# Editing a nanobody against an HTH-like domain

The starting design is a 125-residue nanobody facing an HTH-like domain-containing protein from Enterobacterales. All structures and binding effects here are predictions, not measurements.

Target sequence: MKYVFIEKHQAEFSIKAMCRVLQVARSGWYAWRQRRHQINRRQQFRLVCDDAVRQTFAKAKQRYGAPRLADELPEYNIKTIAASLRRQGLRAKASRRFSPLSYREHV

Starting nanobody: QVQLVESGGGLVQTGGSLRLSCAASGRTSSIRVNGWFRQAPGKEREFVSSILVKSGSTFYANSVKGRFTISRDNAKNTVYLQMNSLKAEDTAVYYCAAGRLASEDYDSEGAYDYWGQGTQVTVSS

Modelled complex:
Amino acid sequence: MKYVFIEKHQAEFSIKAMCRVLQVARSGWYAWRQRRHQINRRQQFRLVCDDAVRQTFAKAKQRYGAPRLADELPEYNIKTIAASLRRQGLRAKASRRFSPLSYREHV
Amino acid sequence: QVQLVESGGGLVQTGGSLRLSCAASGRTSSIRVNGWFRQAPGKEREFVSSILVKSGSTFYANSVKGRFTISRDNAKNTVYLQMNSLKAEDTAVYYCAAGRLASEDYDSEGAYDYWGQGTQVTVSS
């Protein structure tokens, strides 16, 4: 892709000149670079988060869902932990005796 | 309320080292992430590094990776930035930041709830 070439050679040639030769808009280059940065940042955060969630899930003997894992991992909100569990395919074992199942309505 | 106070800034030659400190006081139990940002004259404030309080996991801007190291002393509620192999482009006011939650946008100012006053770092050739 033309943008990957620009990224590789930006220390050697000006962005303006490469965009002119490759027939791409400079605005397209900057938009692409920003998306690339966002993707890399998201991946880095998720690797760190997924490792923490996986280790804590194992310590809880696979019985904790996202709400209880959030108590053990207070730096992450419950939505972040739930997304991590889904990404890794981690599902809490059935622990109905710890749930107030008598409150739940039968439909 | 959390107060953050930076220290350790100063004048150093290119290739030199400095260690910045940021002491937190107040309701420090709410802090889950610490960060460092910097602002050069005429530029926007930019992300330098962050650390998660519980896990110790770290994040770095590409421009400082391999040269700067963030660390935290949990007993003192103090975060550090060890800056090695300093370059003229590292000249800036360095700001300590703290947040209540880790975020995918860890390099954004909006991910942080508390800020220090800044400490000047000047790298001369």
């Amino acid at each position: 892709m033309k943008y990957v070439f620009i990224e590789k050679h930006q220390a050697e040639f000006s962005i303006k000149a490469m965009c002119r030769v490759l027939q791409v808009a400079r605005s397209g280059w900057y938009a692409w670079r920003q998306r690339r940065h966002q993707i890399n940042r998201r991946q880095q955060f998720r690797l760190v988060c997924d490792d923490a969630v996986r280790q804590t899930f194992a310590k809880a003997k696979q019985r904790y869902g996202a709400p209880r894992l959030a108590d053990e991992l207070p730096e992450y909100n419950i939505k972040t932990i739930a997304a991590s569990l889904r990404r890794q395919g981690l599902r809490a074992k059935a622990s109905r005796r710890f749930s107030p199942l008598s409150y739940r309505e039968h439909v | 309320q959390v107060q953050l106070v930076e220290s350790g800034g100063g004048l150093v030659q290119t290739g030199g080292s400095l260690r910045l400190s940021c002491a937190a006081s107040g309701r420090t139990s709410s802090i889950r992430v610490n960060g460092w940002f910097r602002q050069a004259p005429g530029k926007e404030r930019e992300f330098v590094s962050s650390i998660l309080v519980k896990s110790g996991s770290t994040f770095y801007a590409n421009s400082v990776k391999g040269r700067f190291t963030i660390s935290r002393d949990n007993a003192k509620n103090t975060v550090y930035l060890q800056m090695n192999s300093l370059k003229a482009e590292d000249t800036a006011v360095y700001y300590c930041a703290a947040g209540r939650l880790a975020s995918e946008d860890y390099d954004s100012e909006g991910a942080y709830d508390y800020w220090g006053q800044g400490t000047q770092v000047t790298v001369s050739s």

Numbering is sequential along each chain, not by antibody convention. The nanobody's CDR3 residues Glu104 to Asp107 lie along a target helix bearing His37, Arg41, Arg42, Gln44, Phe45 and Arg46. Phe59 of CDR2 covers the target's Gln44, Phe45 and Val48. The binder's Arg32, Leu52, Lys54, Leu101 and Ala102 gather around the target loop Pro74 to Tyr76.

Each step edits the template, the best design so far, and is compared with it. Edited residues are always the nanobody's, and their contact partners the target's.

## Step 1: histidine in place of Lys54, leucine in place of Phe59, glutamate in place of Tyr106

Lys54 hydrogen-bonds to the target's Glu72 backbone and touches Pro74. Phe59 and Tyr106 both meet Phe45, with Tyr106 also contacting Arg41 and hydrogen-bonding to Gln44. The result is a large predicted loss, with no reliable pose. Removing two rings from around Phe45 may be responsible.

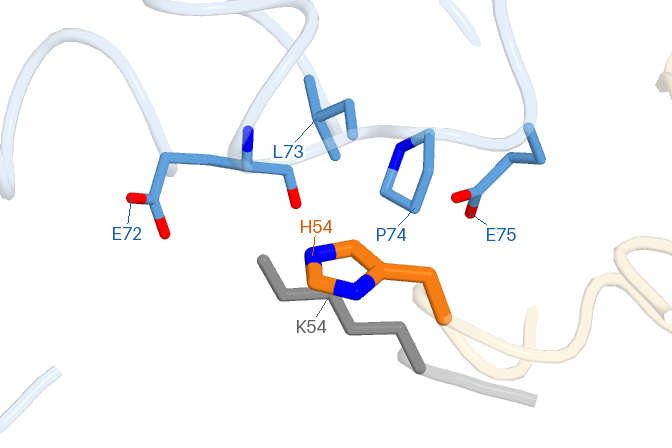
Histidine in place of Lys54 near Glu72 to Glu75, with the old side chain gray, the new orange and the target blue. Throughout, dashed lines are the polar contacts of just the one model drawn; the text counts only contacts that most of the models share.

## Step 2: valine in place of Phe59, leucine in place of Glu104

Phe59 spans Gln44, Phe45 and Val48. Glu104 rests against Arg42 and Phe45 and forms a salt bridge with Arg46. Predicted binding is sharply reduced, and the placement is uncertain. Valine probably covers too little surface, and leucine cannot pair with arginine.

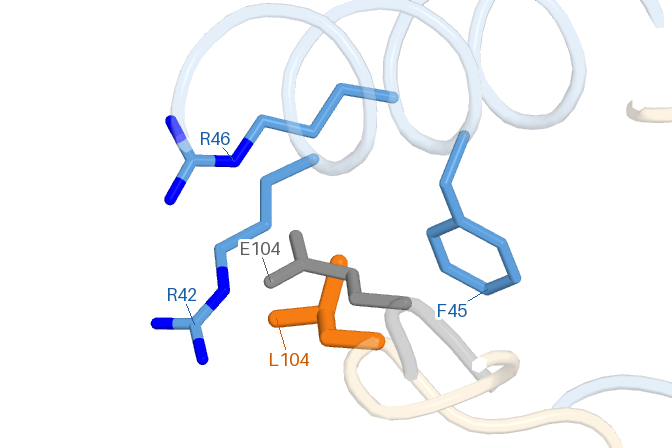
Leucine in place of Glu104, with the target's Arg42, Phe45 and Arg46.

## Step 3: arginine in place of Lys54, serine in place of Tyr106

Lys54 reaches Glu72 and Pro74, while Tyr106 lies against Arg41 and Phe45. A heavy predicted loss follows, without a dependable pose. Arginine keeps the charge, so the missing ring is the likelier cause.

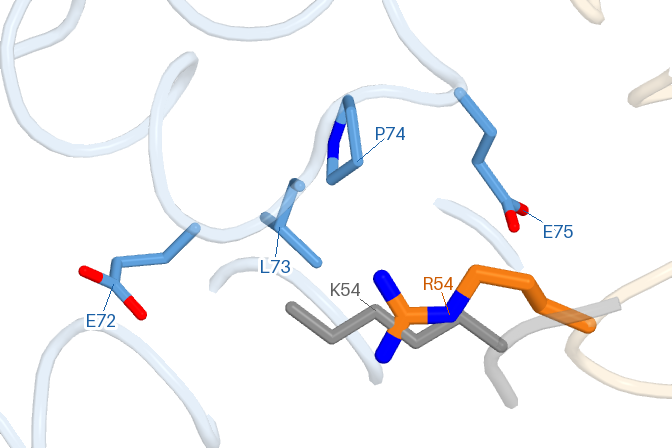
Arginine in place of Lys54, with the target's Glu72 to Glu75.

## Step 4: arginine in place of Lys54, glutamate in place of Ala111

Lys54 bonds to the Glu72 backbone, and Ala111 in CDR3 has no steady partner. Predicted binding is improved, and both edits enter the template. Arg54 forms a salt bridge with Glu75, a plausible reason, though Glu111 could contribute without a steady contact. The result also points to serine as the problem in step 3.

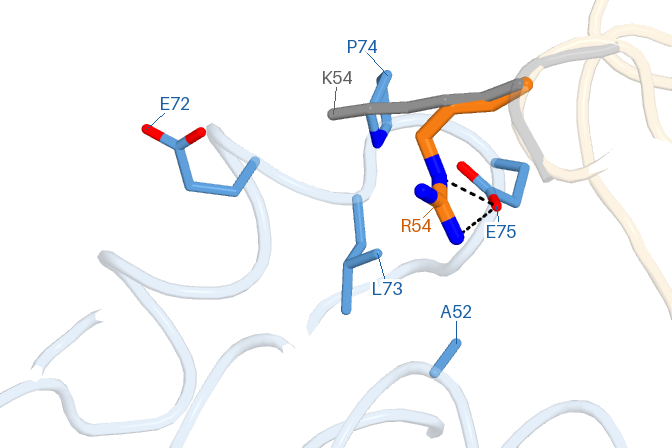
Arginine in place of Lys54, with the target's Ala52 and Glu72 to Glu75.

## Step 5: phenylalanine in place of Leu52, lysine in place of Phe59, glutamate in place of Tyr106

Leu52 grazes Val48 and Tyr76, and the two aromatics flank Phe45. The predicted loss is large, and no convincing pose emerges. Charged groups probably suit this nonpolar patch poorly.

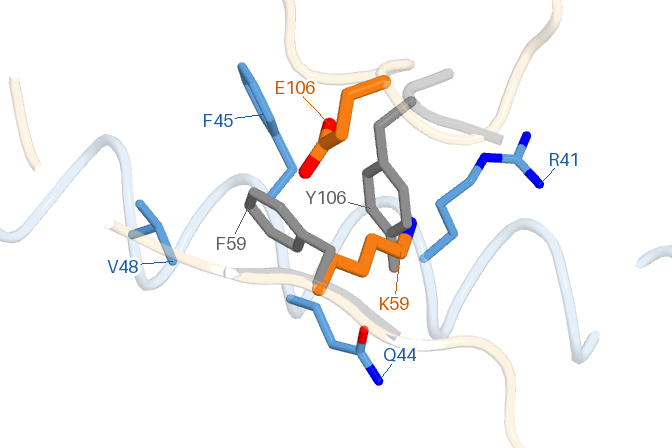
Lysine in place of Phe59 and glutamate in place of Tyr106, overlaid on the template's pose near Arg41, Gln44, Phe45 and Val48.

## Step 6: phenylalanine in place of Leu52, leucine in place of Asp105, isoleucine in place of Asp107

Leu52 makes only light contact. Both aspartates form salt bridges with Arg41, and Asp107 also hydrogen-bonds to His37. Predicted binding falls steeply, leaving no trustworthy pose. Arg41 loses both acidic partners, a likely cost, although the bulkier Phe52 may share the blame.

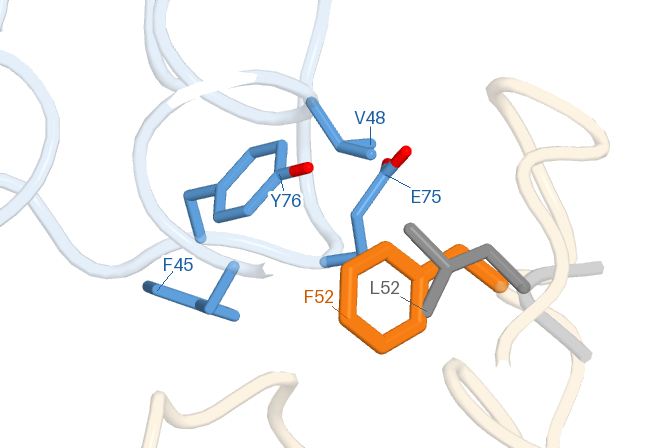
Phenylalanine in place of Leu52, with the target's Phe45, Val48, Glu75 and Tyr76.

## Step 7: isoleucine in place of Val53, tyrosine in place of Asp105

Val53 in CDR2 has no steady contact, and Asp105 pairs with Arg41. Predicted binding is essentially unchanged, so the template stays. Tyr105 lies against Arg42, while Tyr106 loses its hydrogen bond to Gln44. The new packing may offset the missing salt bridge.

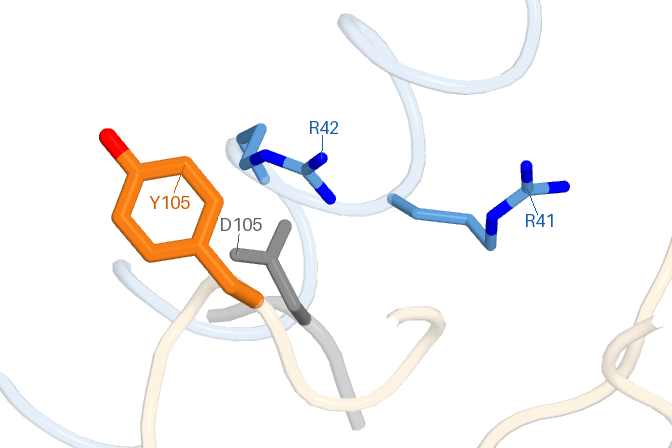
Tyrosine in place of Asp105, with the target's Arg41 and Arg42.

## Step 8: isoleucine in place of Ser103, glutamine in place of Glu104, glutamine in place of Asp107

Ser103 brushes Phe45, while the two acids pair with Arg46 and Arg41. This brings a large predicted loss and no settled pose. Glutamine can hydrogen-bond but lacks the negative charge this arginine-rich helix appears to favor.

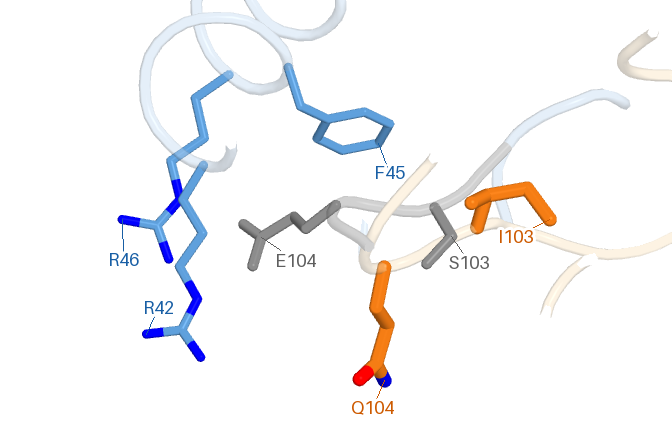
Isoleucine in place of Ser103 and glutamine in place of Glu104, overlaid on the template's pose near Arg42, Phe45 and Arg46.

## Step 9: lysine in place of Arg54, proline in place of Glu104, phenylalanine in place of Tyr106

Arg54 pairs with Glu75, Glu104 with Arg46, and Tyr106 hydrogen-bonds to Gln44. Predicted binding is much reduced. Lys54 still touches Glu75, Pro104 meets only Phe45, and Phe106 keeps the ring contacts. Two salt bridges and Glu104's backbone hydrogen bond to Arg41 disappear, which new backbone bonds elsewhere apparently cannot offset.

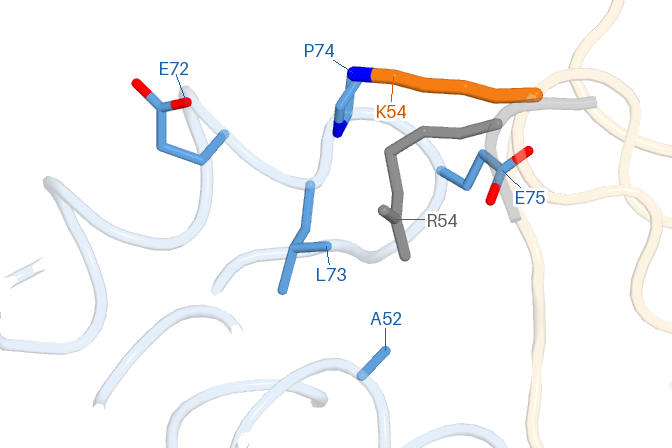
Lysine in place of Arg54, with the target's Ala52 and Glu72 to Glu75.

## Step 10: threonine in place of Ser103, isoleucine in place of Glu104, arginine in place of Tyr106

All three original residues touch Phase45's helix, with Glu104 and Tyr106 also meeting its arginines. The predicted loss is severe, and the pose is unresolved. Removing an acid and adding a positive charge plausibly invites repulsion.

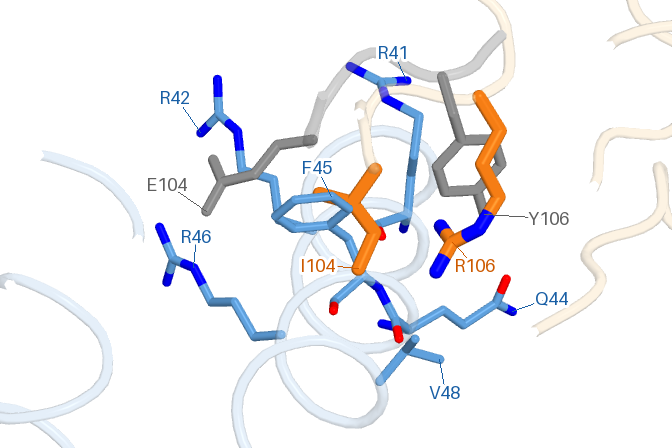
Isoleucine in place of Glu104 and arginine in place of Tyr106, overlaid on the template's pose along Arg41 to Val48.

## Step 11: asparagine in place of Leu52, lysine in place of Arg54, threonine in place of Glu104

Leu52 skims Val48 and Tyr76, while Arg54 and Glu104 each form a salt bridge. Predicted binding drops greatly, with no credible pose. Lysine served in the starting design, so suspicion falls more on the polar Asn52 or the short, uncharged Thr104.

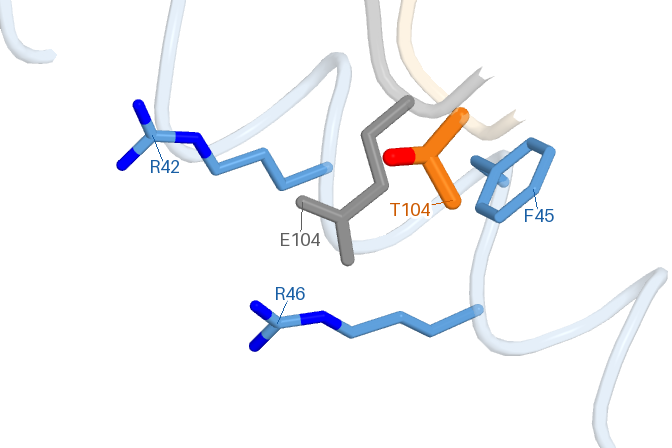
Threonine in place of Glu104, overlaid on the template's pose near Arg42, Phe45 and Arg46.

## Step 12: lysine in place of Arg32 and of Arg100

Arg32 in CDR1 rests on Pro74 and Glu75, and Arg100 in CDR3 just reaches Pro74. Predicted binding holds level, and the template is retained. The lysines reproduce these contacts, suggesting that either long, basic side chain serves in this arrangement.

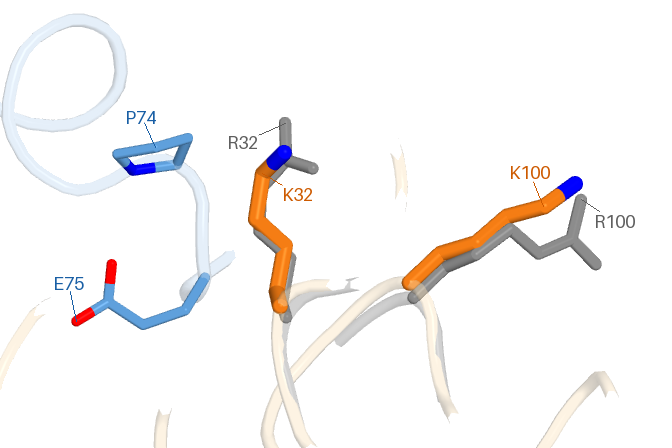
Lysine in place of Arg32 and Arg100, with the target's Pro74 and Glu75.

## Step 13: aspartate in place of Asn34, isoleucine in place of Val53, tyrosine in place of Asp105

Neither Asn34 in CDR1 nor Val53 has a steady partner, while Asp105 pairs with Arg41. The outcome is a predicted gain, and all three edits carry forward.

Tyr105 now lies against Arg41, and Ile53 grazes Glu75. Arg32 gains a hydrogen bond to the Pro74 backbone and Leu52 settles against Glu75 and Tyr76, although Arg54 loses its salt bridge. Only Asp34 distinguishes this variant from step 7. It has no steady target contact, so it may act indirectly by repositioning the binding loops.

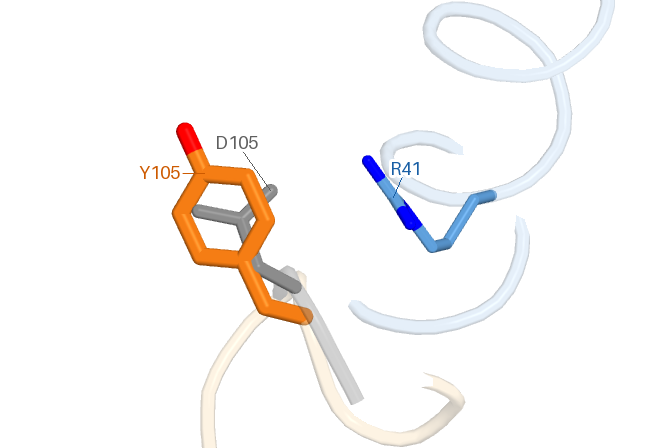
Tyrosine in place of Asp105, with the target's Arg41.

## Step 14: lysine in place of Arg100, serine in place of Gly110

Arg100 brushes Glu75, and Gly110 in CDR3 has no steady contact. There is no clear predicted change, and neither edit is kept. Neither new residue engages the target, consistent with peripheral positions.

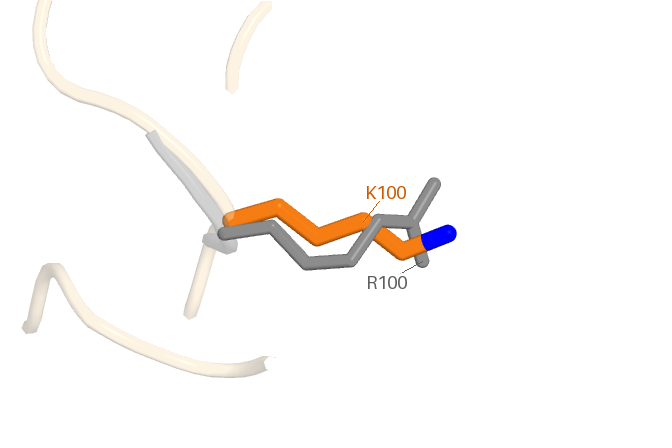
Lysine in place of Arg100, with no target residue close enough to draw.

## Step 15: lysine in place of Arg32, tyrosine in place of Ser57

Arg32 hydrogen-bonds to the Pro74 backbone, while Ser57 in CDR2 lightly touches Val48, Ala52 and Tyr76. A large predicted loss results. Tyr57 meets Val48 and hydrogen-bonds to Asp51, but Lys32 lacks the backbone bond and Leu52 loses its packing. Tyrosine may push CDR2 away, or arginine may matter more than it did in step 12.

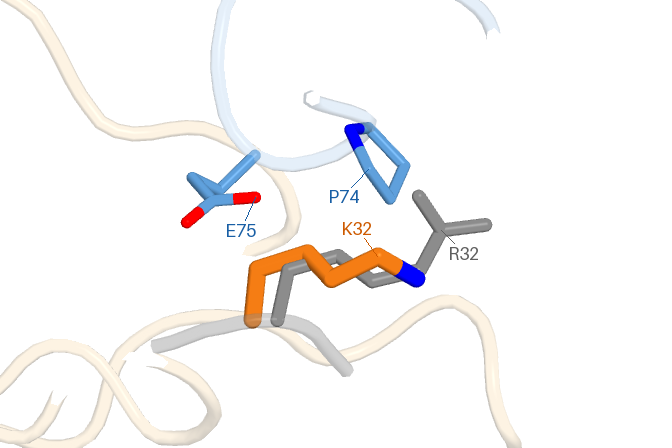
Lysine in place of Arg32, with the target's Pro74 and Glu75.

## Step 16: threonine in place of Ser57, isoleucine in place of Tyr105

Ser57 sits close to Val48, Ala52 and Tyr76, and Tyr105 rests on Arg41. Predicted binding is strongly reduced, with no reliable placement. Threonine may crowd its site, and isoleucine offers arginine neither a ring nor a charge.

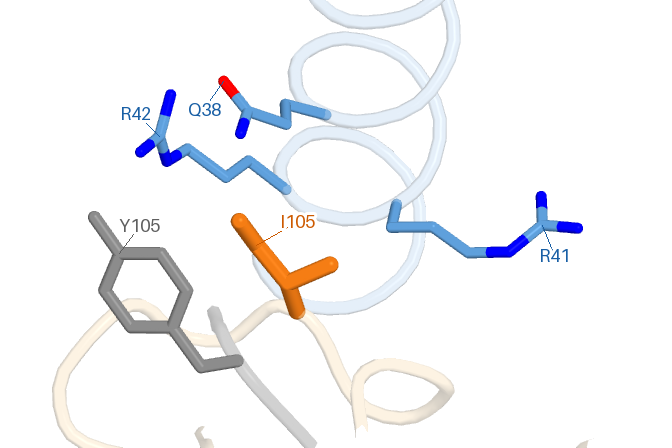
Isoleucine in place of Tyr105, with the target's Gln38, Arg41 and Arg42.

## Step 17: arginine in place of Leu101, aspartate in place of Tyr105

Leu101 nestles against Glu75 and Tyr76, and Tyr105 against Arg41. The predicted loss is large. Arg101 hydrogen-bonds to the Pro74 and Tyr76 backbones, and salt bridges return at binder positions 54, 104 and 105. However, Leu52's packing and Arg32's hydrogen bond vanish, suggesting that close fit around this loop outweighs added charge pairs.

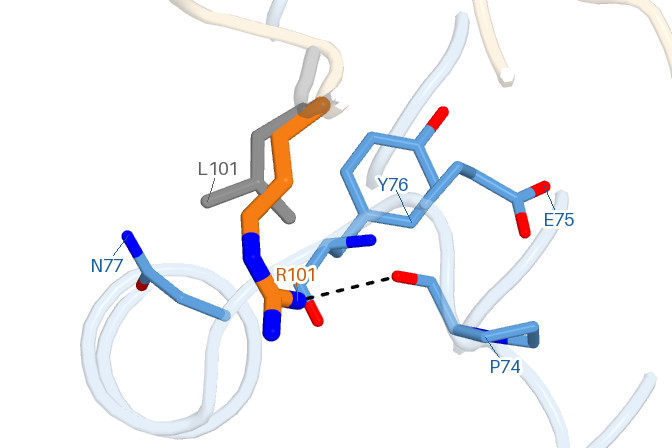
Arginine in place of Leu101, with the target's Pro74 to Asn77.

## What the target favors

The best design comes from step 13 and carries Asp34, Ile53, Arg54, Tyr105 and Glu111. Its predicted binding is far better than the start's, with moderate confidence in the interface.

Final nanobody: QVQLVESGGGLVQTGGSLRLSCAASGRTSSIRVDGWFRQAPGKEREFVSSILIRSGSTFYANSVKGRFTISRDNAKNTVYLQMNSLKAEDTAVYYCAAGRLASEYYDSEGEYDYWGQGTQVTVSS

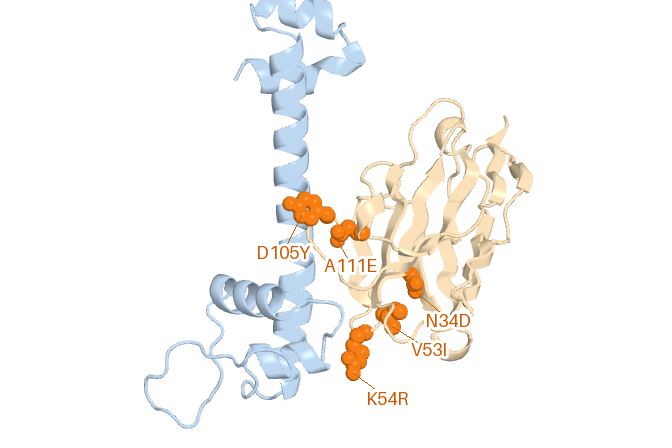
The final complex, with the target pale blue, the binder pale orange and changed side chains as orange spheres.

Because edits came in groups, most single-position preferences are inferences. Along the target's helix, the predictions favor aromatic Phe59 and Tyr106 around Phe45, acidic Glu104 beside Arg42, and Asp107 pairing with Arg41 and His37. Binder position 105 accepts aspartate or tyrosine against Arg41, with tyrosine in the best design.

At the target's Pro74 to Tyr76 loop, they favor nonpolar packing from Leu52 and Leu101, long basic side chains at 32 and 54, and hydrogen bonds to Glu75 from Ser55 and the Ala102 backbone. Asp34 appears to help from behind the interface.

The predictions argue against removing the rings at binder positions 59 and 106, neutralizing 104 or 107, enlarging Ser57, or trading leucine packing for extra polar contacts.